Client: How does a nanobody hold a surface that is greasy in one place and charged in the next? The target is the Microcin J25-processing protein McjB C-terminal domain-containing protein from Brevibacterium, possibly one domain of it. Here are the starting sequences, each numbered sequentially along the chain shown, which for the nanobody is not an antibody numbering scheme.
Target sequence: MLIQLTVRVASIIQRRDSARLRELLTTIACRARPAAYEETNAIKEQVLTASPECRGNDACLTRSITIALLCRLRGRWPSWCVGVSLTPPFTAHAWVEAEDRVVEDILLVGDYRTFYKVEAGRSSRSAARP
Starting nanobody: EVQLVESGGGLVQPGGSLRLSCAASGRTESILYMAWFRQAPGQEREFVAGIGPYGPSALYADSVRGRFTNSRDNSKNTLYLQMNSLRAEDTAVYYCAAILKLYSIVFFNPESYDYWGQGTLVTVSS

Co-folded model of the target and the binder:
Amino acid sequence: MLIQLTVRVASIIQRRDSARLRELLTTIACRARPAAYEETNAIKEQVLTASPECRGNDACLTRSITIALLCRLRGRWPSWCVGVSLTPPFTAHAWVEAEDRVVEDILLVGDYRTFYKVEAGRSSRSAARP
Amino acid sequence: EVQLVESGGGLVQPGGSLRLSCAASGRTESILYMAWFRQAPGQEREFVAGIGPYGPSALYADSVRGRFTNSRDNSKNTLYLQMNSLRAEDTAVYYCAAILKLYSIVFFNPESYDYWGQGTLVTVSS
């Protein structure tokens, strides 16, 4: 199954340190266009239906990477985000956004602080400060 | 690999102040989060304060909120802890720690941290 294989790939690559993971996902995203919210949300629902291991509170890396990779297979990429819950016990989270909206909202409660995002490479945000 | 070196510990009277520094070297671009922990004799290491590389991401233990201020100089890869209004119960060895991996992070849990410094002793005594 495509979803099951993608979950396995995500579970392997999530073990890299944050810089290596960010570089890998950036490379994967570099030729993709931004994903639409509705399509990303549909893919999220498919992942949650097909993979019990993606439903847990501690599965946020595997789940968010799986969703992003499935979008990439369709030539799209959502914003893949890493941050922290500002509510004790201050856990790290990874999630996806599309059209500036959080797609994976089941585990995002209260205030969050984003550390970084991996954006689609064909984004209008490609202009960089010198 | 990341190396962390703490400095600034010492002896201070109650109500006094100290500033700790933690210089990071090596693969510092890989650091997701840096934090201070402390350990008094016979106690487990406890989270004190931490900060990430982007924006105001400071976290504080309740026991130090309002007295300690965390800051980070990204250009020098250095984490600072300004400790004011020190109390005898703040006596401990203070450790700098860094997270590089995203897997299973709870920021207050020492097991989430990949690299540790050797520690600097802070003694608050009359």

Consultant: The target offers two exposed aromatic rings, Phe115 on a strand and Phe90 in a loop, and near them a helical patch with Ser18, Arg20 and Arg22, plus Asp17 in a loop. A binder has to cover the rings with nonpolar surface and still satisfy the charges and the backbone. In the starting model, the binder's Leu32 and Tyr33 in CDR1 lie against Phe115, its Arg27 forms a salt bridge with Asp17, and Phe107 in CDR3 reaches both rings. All of this is computed: the structures and the outcomes are model predictions, and an experiment might show something different.

Client: Take the start as the template. The first trial is Y54R/F107R/F108L, one mutation in CDR2 and two in CDR3. Is the variant predicted to gain or lose affinity for the target?

Consultant: It is predicted to lose affinity, by a wide margin. In the template, Tyr54 hydrogen-bonds to the target's Arg22 and touches Phe115, Phe107 contacts Val84, Phe90, Thr91, Ala92 and Phe115, and Phe108 rests on Phe90. The model finds no reliable placement for the variant, so there are no new contacts to compare. Charged Arg107 replacing an aromatic ring in nonpolar surroundings may contribute, but the three mutations can't be separated.

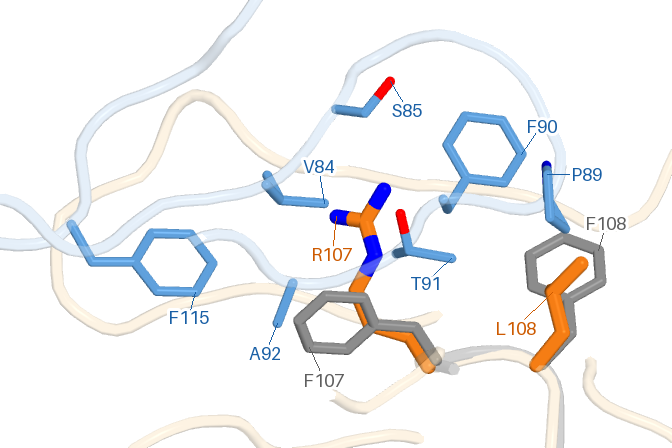
F107R and F108L laid onto the earlier design's pose, with the old side chains gray, the new ones orange and target residues such as Phe90, Ala92 and Phe115 blue. Here and below, any dashes link polar atoms that lie close in one sampled model; only those that persist from model to model count as bonds in the text.

Client: The template is unchanged, then. With respect to the target, is G55S in CDR2 predicted to be an improvement on it?

Consultant: No, the two are predicted to be roughly equal. Gly55 has no steady contact with the target, and Ser55 only grazes Thr114. Elsewhere, the binder's Tyr103 loses its contact with Arg15. The small side chain probably adds too little contact here to matter.

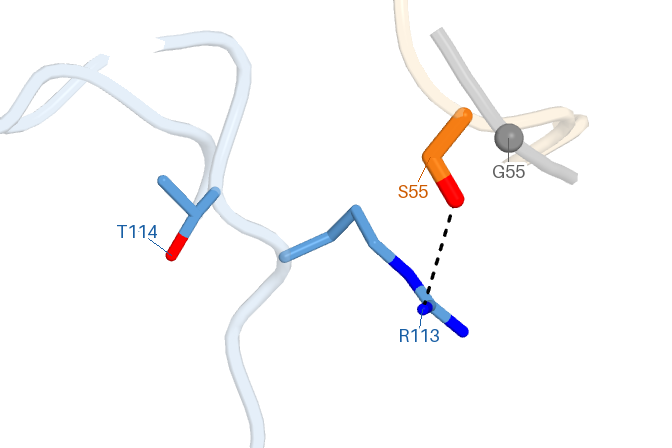
G55S beside the target's Arg113 and Thr114.

Client: Next is E29Q in CDR1. Does the model have it binding the target less well than the template?

Consultant: No, just as well, by prediction. Glu29 merely brushes the target's Ala19, and so does Gln29. Lys101 gives up its contact with Asp17. Removing a negative charge probably matters little where the side chain hardly meets the target.

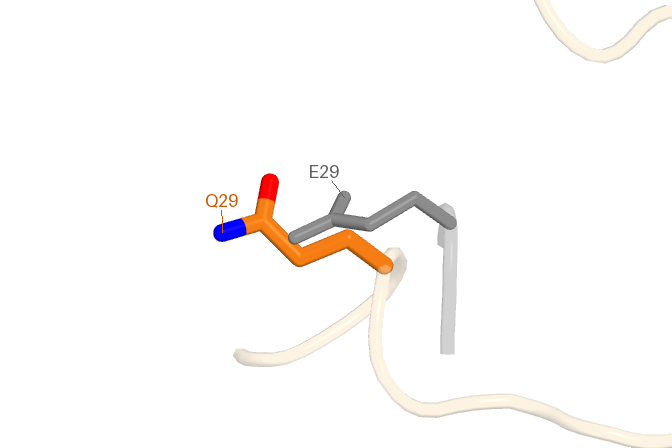
E29Q, with no target residue close enough to be drawn.

Client: Still on the starting template, F108N in CDR3 swaps an aromatic ring for a small polar side chain. Is affinity predicted to rise or fall?

Consultant: It is predicted to rise, a plain gain, so F108N is carried forward. Phe108 lies against the target's Phe90. Asn108 keeps that contact, and its side chain adds a hydrogen bond to the Phe90 backbone. In the framework, Phe47 now reaches Phe90 too. The likely benefit is a polar group that satisfies the backbone without giving up the ring.

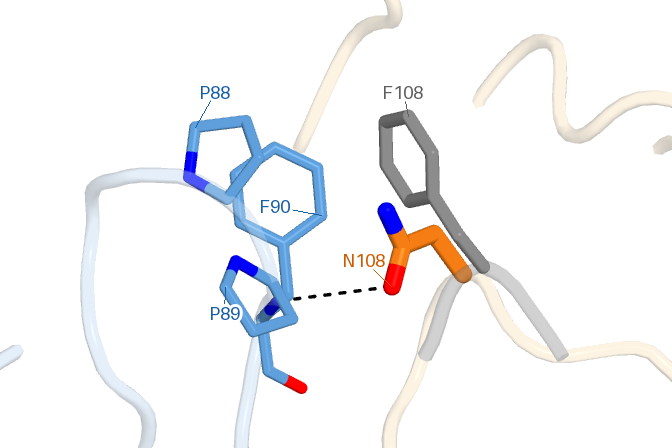
F108N near the target's Pro88, Pro89 and Phe90.

Client: With F108N in the template, would Y103G in CDR3 be a predicted improvement?

Consultant: No, roughly equal. Tyr103 touches the target's Gln14 and Arg15 and hydrogen-bonds to Arg15, whereas Gly103 barely meets Leu61. Losing all that at no predicted cost suggests these contacts contribute little to binding.

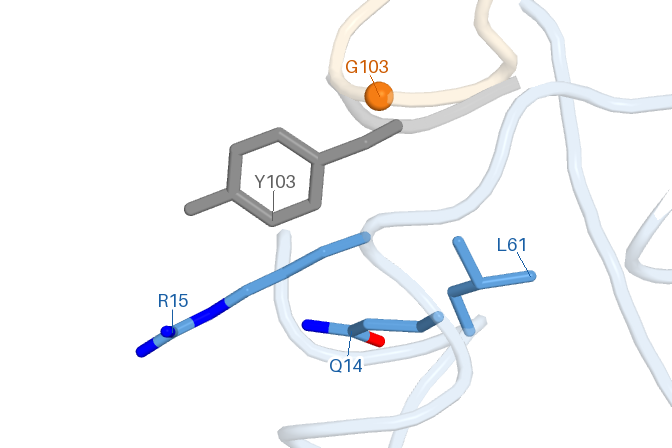
Y103G near the target's Gln14, Arg15 and Leu61.

Client: G55S returns in a triple, G55S/S57T/I105V, with two mutations in CDR2 and one in CDR3. Does this variant bind less well than the template in the predictions?

Consultant: No, it is predicted to bind better, and all three mutations join the template. Ser55 now touches the target's Phe115, where Gly55 had no steady contact. Thr57 contacts Arg113 as well as Phe115, which Ser57 already touched. Val105 keeps both the packing and the backbone pairing that Ile105 had with Ala92. Leu100 also gains contact with Asp17. Fuller coverage around Phe115 is a plausible reason, though the trial doesn't show which mutation matters.

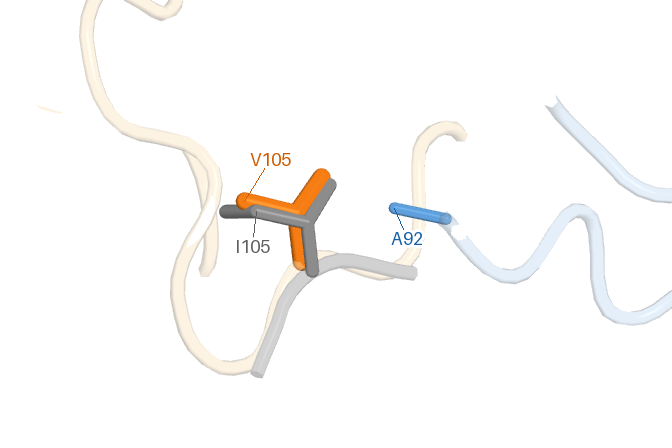
I105V beside the target's Ala92.

Client: On that template, L32T puts a smaller, polar side chain in CDR1. Is it predicted to gain or lose affinity?

Consultant: It is predicted to lose a great deal. Leu32 covers the target's Ser18 and Phe115. Thr32 keeps Ser18, with a hydrogen bond, but loses Phe115. Ser30 gains a hydrogen bond to Asp17, while Leu100 loses its contact with Asp17 and Tyr103 its hydrogen bond to Arg15. The new polar contacts probably don't repay the lost nonpolar cover on Phe115.

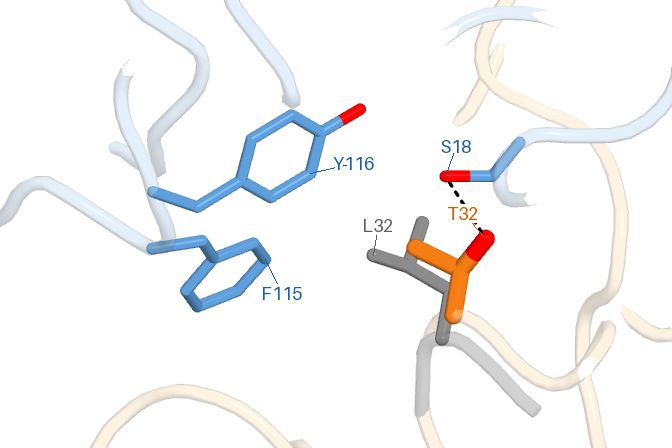
L32T near the target's Ser18, Phe115 and Tyr116.

Client: L32R tries a long, charged side chain at the same position. Is it a predicted improvement on the template?

Consultant: No, a large step backward. The model can't place this variant with confidence, so its contacts stay unknown. A positive charge is probably a poor substitute for leucine against Phe115.

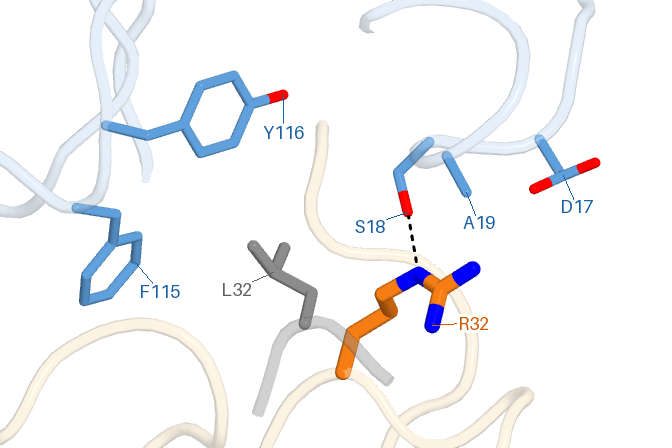
L32R near the target's Asp17, Ser18, Ala19, Phe115 and Tyr116.

Client: Moving to CDR3, does V106T weaken predicted binding relative to the template?

Consultant: No, it is predicted to bind just as well. Thr106 rests on the target's Pro89 as Val106 did, although Asn108 loses its hydrogen bond to the Phe90 backbone. The similar size of the two side chains may explain why so little changes.

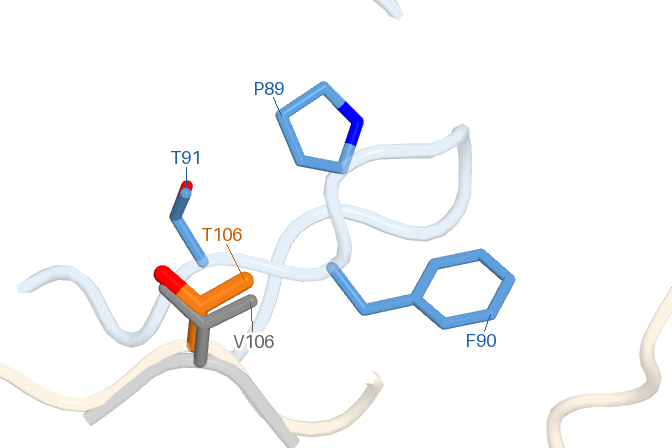
V106T near the target's Pro89, Phe90 and Thr91.

Client: K101D/V105Y/N108I changes three CDR3 positions in the same template. Which way is affinity predicted to go?

Consultant: Down, and by a lot. Lys101 only skims the target's Arg16, Asp17 and Ser18, Val105 pairs with and packs against Ala92, and Asn108 holds Phe90 through its ring and backbone. The variant has no dependable pose, so the new contacts can't be read. Asp101 would bring a negative charge close to Asp17, one possible cause, but the three effects are tangled together.

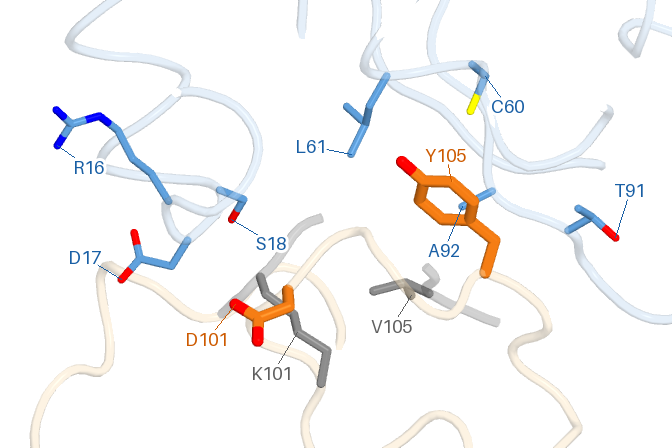
K101D and V105Y near target residues including Asp17, Ser18, Leu61 and Ala92.

Client: R27K/L32M/L100R spans CDR1 and CDR3. Is it predicted to improve on the template?

Consultant: No, a large step backward. Lys27 loses Arg27's salt bridge with the target's Asp17. Met32 keeps Ser18 and picks up Ala19 and Tyr116, but leaves Phe115. Arg100 barely meets Ser18, losing Leu100's backbone pairing there and its contact with Asp17. Leu102 comes away from Leu61 and Val82, and Tyr103 from Gln14. Lys101 gains contact with Asp17, and the Leu102 backbone hydrogen-bonds to Ser18. The lost nonpolar contact probably hurts, but no single mutation can be blamed.

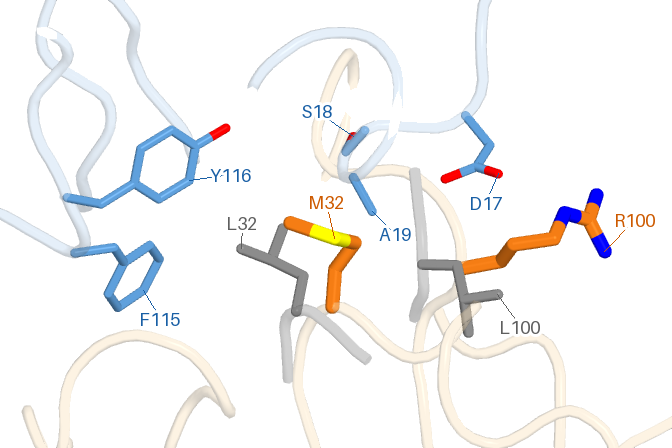
L32M and L100R near the target's Asp17, Ser18, Ala19, Phe115 and Tyr116.

Client: Does T57Q/Y103E/V106W, with one mutation in CDR2 and two in CDR3, bind less well than the template by prediction?

Consultant: Yes, far less well. Gln57 keeps the target's Arg113 but loses Phe115. Glu103 only grazes Gln14, Arg15 and Leu61, without Tyr103's hydrogen bond to Arg15. Trp106 touches Thr91 as well as Pro89. Leu100 leaves Asp17, and Asn108 trades its hydrogen bond to the Phe90 backbone for packing and backbone pairing with Pro89. The contacts don't settle the cause: Y103G and V106T were each neutral, and T57Q is untested alone.

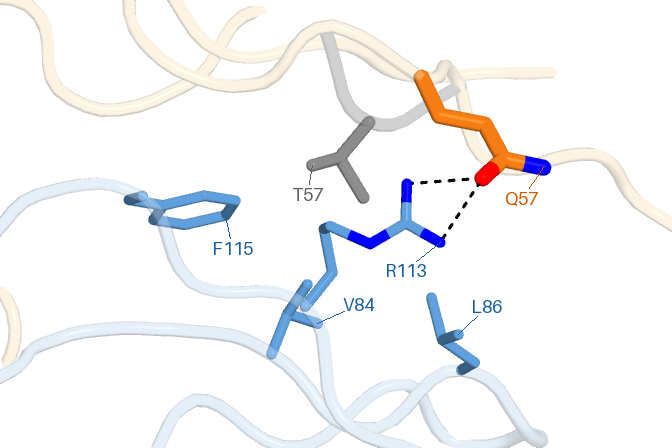
T57Q near the target's Val84, Leu86, Arg113 and Phe115.

Client: L32A keeps position 32 nonpolar but trims it. Is affinity predicted to be gained or lost?

Consultant: Lost, again by a wide margin. Ala32 barely reaches the target's Ser18 and no longer covers Phe115. Leu102 loses Leu61 and Val82, and Tyr103 loses Gln14. The Lys101 side chain gains a hydrogen bond to the Arg15 backbone, and the Leu102 backbone gains one to Ser18. Alanine is probably too small to cover Phe115.

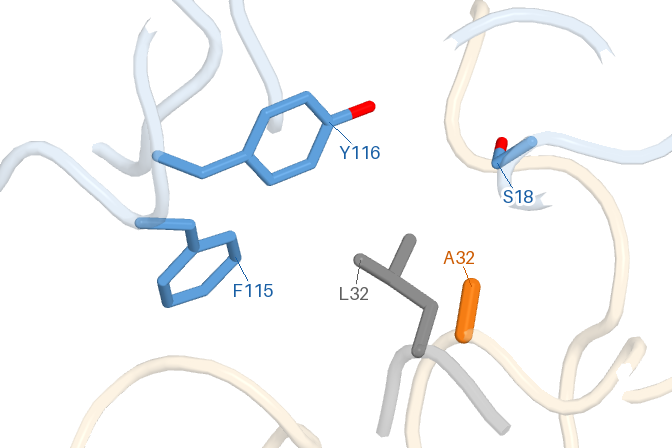
L32A near the target's Ser18, Phe115 and Tyr116.

Client: Y33I/L102R/F107Y changes one CDR1 and two CDR3 residues. Is an improvement on the template predicted?

Consultant: No, a large step backward. In the template, Tyr33 lies on the target's Phe115, Leu102 on Leu61 and Val82, and Phe107 on Val84, Phe90, Ala92 and Phe115. No trustworthy pose emerges for the variant. Charged Arg102 facing nonpolar Leu61 and Val82 is a plausible problem, but the trial doesn't isolate it.

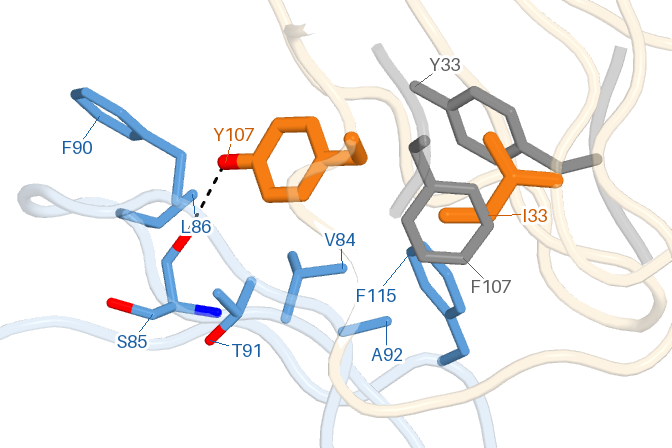
Y33I and F107Y near target residues including Val84, Phe90, Ala92 and Phe115.

Client: R27E/S30D/Y54W reverses a charge in CDR1, adds another there and enlarges a ring in CDR2. Is binding predicted to be weaker than the template's?

Consultant: No, about as strong. Glu27 has no steady contact, so Arg27's salt bridge with the target's Asp17 is gone. Asp30 forms a new one with Arg20 and touches Ala19, despite sitting near the like-charged Asp17. Trp54 keeps Tyr54's contact with Arg22 and adds Tyr116. One salt bridge may roughly replace the other.

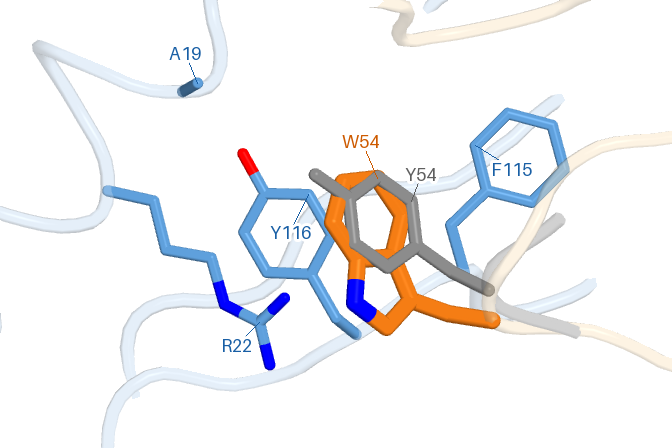
Y54W near the target's Ala19, Arg22, Phe115 and Tyr116.

Client: K101R in CDR3 keeps the positive charge. Does the variant gain or lose predicted affinity?

Consultant: Neither; affinity is predicted to be conserved. Arg101, like Lys101, only skims the target's Asp17 and Ser18, and Tyr103 loses its hydrogen bond to Arg15. The unchanged charge probably explains the small effect.

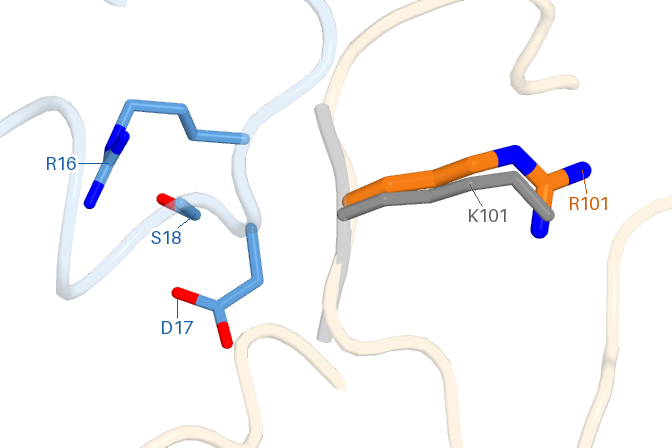
K101R near the target's Arg16, Asp17 and Ser18.

Client: The template still carries F108N, G55S, S57T and I105V. Would G52S in CDR2 be a predicted improvement?

Consultant: Yes, a plain improvement, and G52S is carried forward. Gly52 makes no steady contact, while Ser52 lies against the target's Phe115. That added contact with the ring is the likely reason.

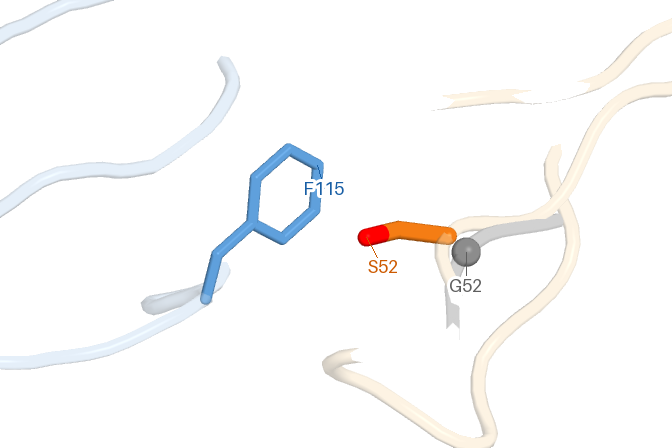
G52S beside the target's Phe115.

Client: With G52S included, does E29Q/S52V/V106M bind less well than the template by prediction?

Consultant: Yes, less well, a plain loss. Gln29 still only brushes the target's Ala19. Val52 touches Arg113 as well as Phe115, and Met106 settles on Pro89. Phe107 and Asn108 gain backbone pairing with Pro89, which Asn108 also packs against. In exchange, Tyr54 loses Tyr116, Ser55 loses Phe115, and Asn108 loses its hydrogen bond to the Phe90 backbone. Those losses may outweigh the gains; E29Q was neutral alone, but the other two remain unseparated.

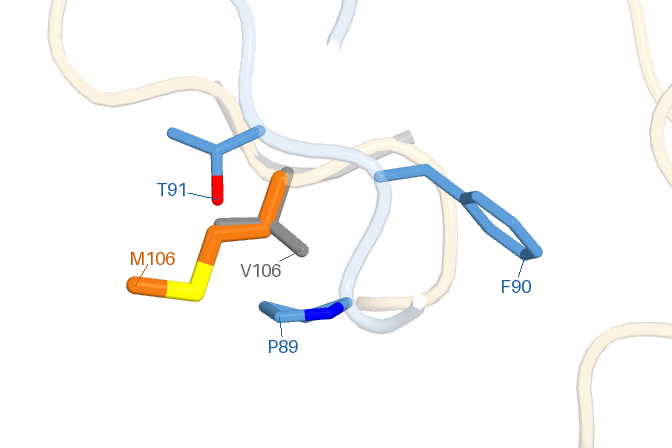
V106M near the target's Pro89, Phe90 and Thr91.

Client: Which design ends up best, and how does it compare with the start?

Consultant: The template with G52S, G55S, S57T, I105V and F108N is the overall best, predicted to bind far better than the start.
Final design: EVQLVESGGGLVQPGGSLRLSCAASGRTESILYMAWFRQAPGQEREFVAGISPYSPTALYADSVRGRFTNSRDNSKNTLYLQMNSLRAEDTAVYYCAAILKLYSVVFNNPESYDYWGQGTLVTVSS

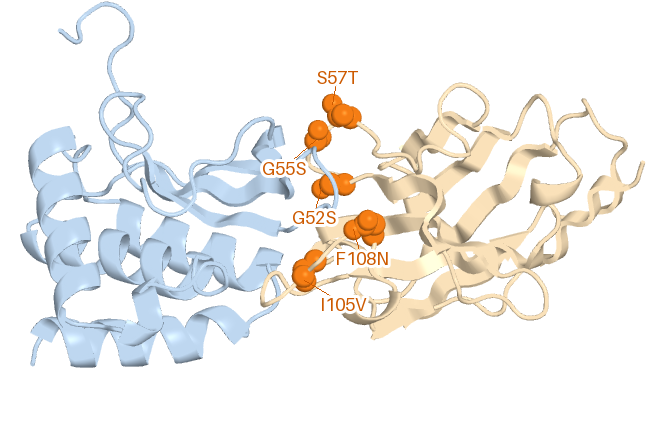
The whole final complex, with the target pale blue, the binder pale orange and the side chains that differ from the start shown as orange spheres.

Client: What does this target want from a binder?

Consultant: The predictions favor nonpolar cover over Phe115 and Phe90, with small polar groups at chosen points. Position 32 is the clearest case: keep leucine, because threonine, arginine and alanine each lost heavily alone, and methionine fared no better in a combination. Serine at 52 is favored for its contact with Phe115. Serine at 55 was neutral alone but belonged to a successful triple with Thr57 and Val105, so credit there stays shared.

At 108, asparagine is favored because it contacts Phe90 and can hydrogen-bond to its backbone. Keeping Tyr33, Leu102 and Phe107 is the cautious choice, since they cover nonpolar target residues and every variant that changed them did badly, though always in combinations. Arginine in such places looks risky.

Positions 29, 101, 103 and 106 look more forgiving: E29Q, K101R, Y103G and V106T were all neutral alone. That tolerance has limits, because combinations with Asp101, Glu103, or Trp106 or Met106 lost affinity. Near Asp17 and Arg20, complementary charge is sensible, but the salt bridge from Arg27 seems replaceable. Above all, avoid trading contact with Phe115 for new polar contacts elsewhere.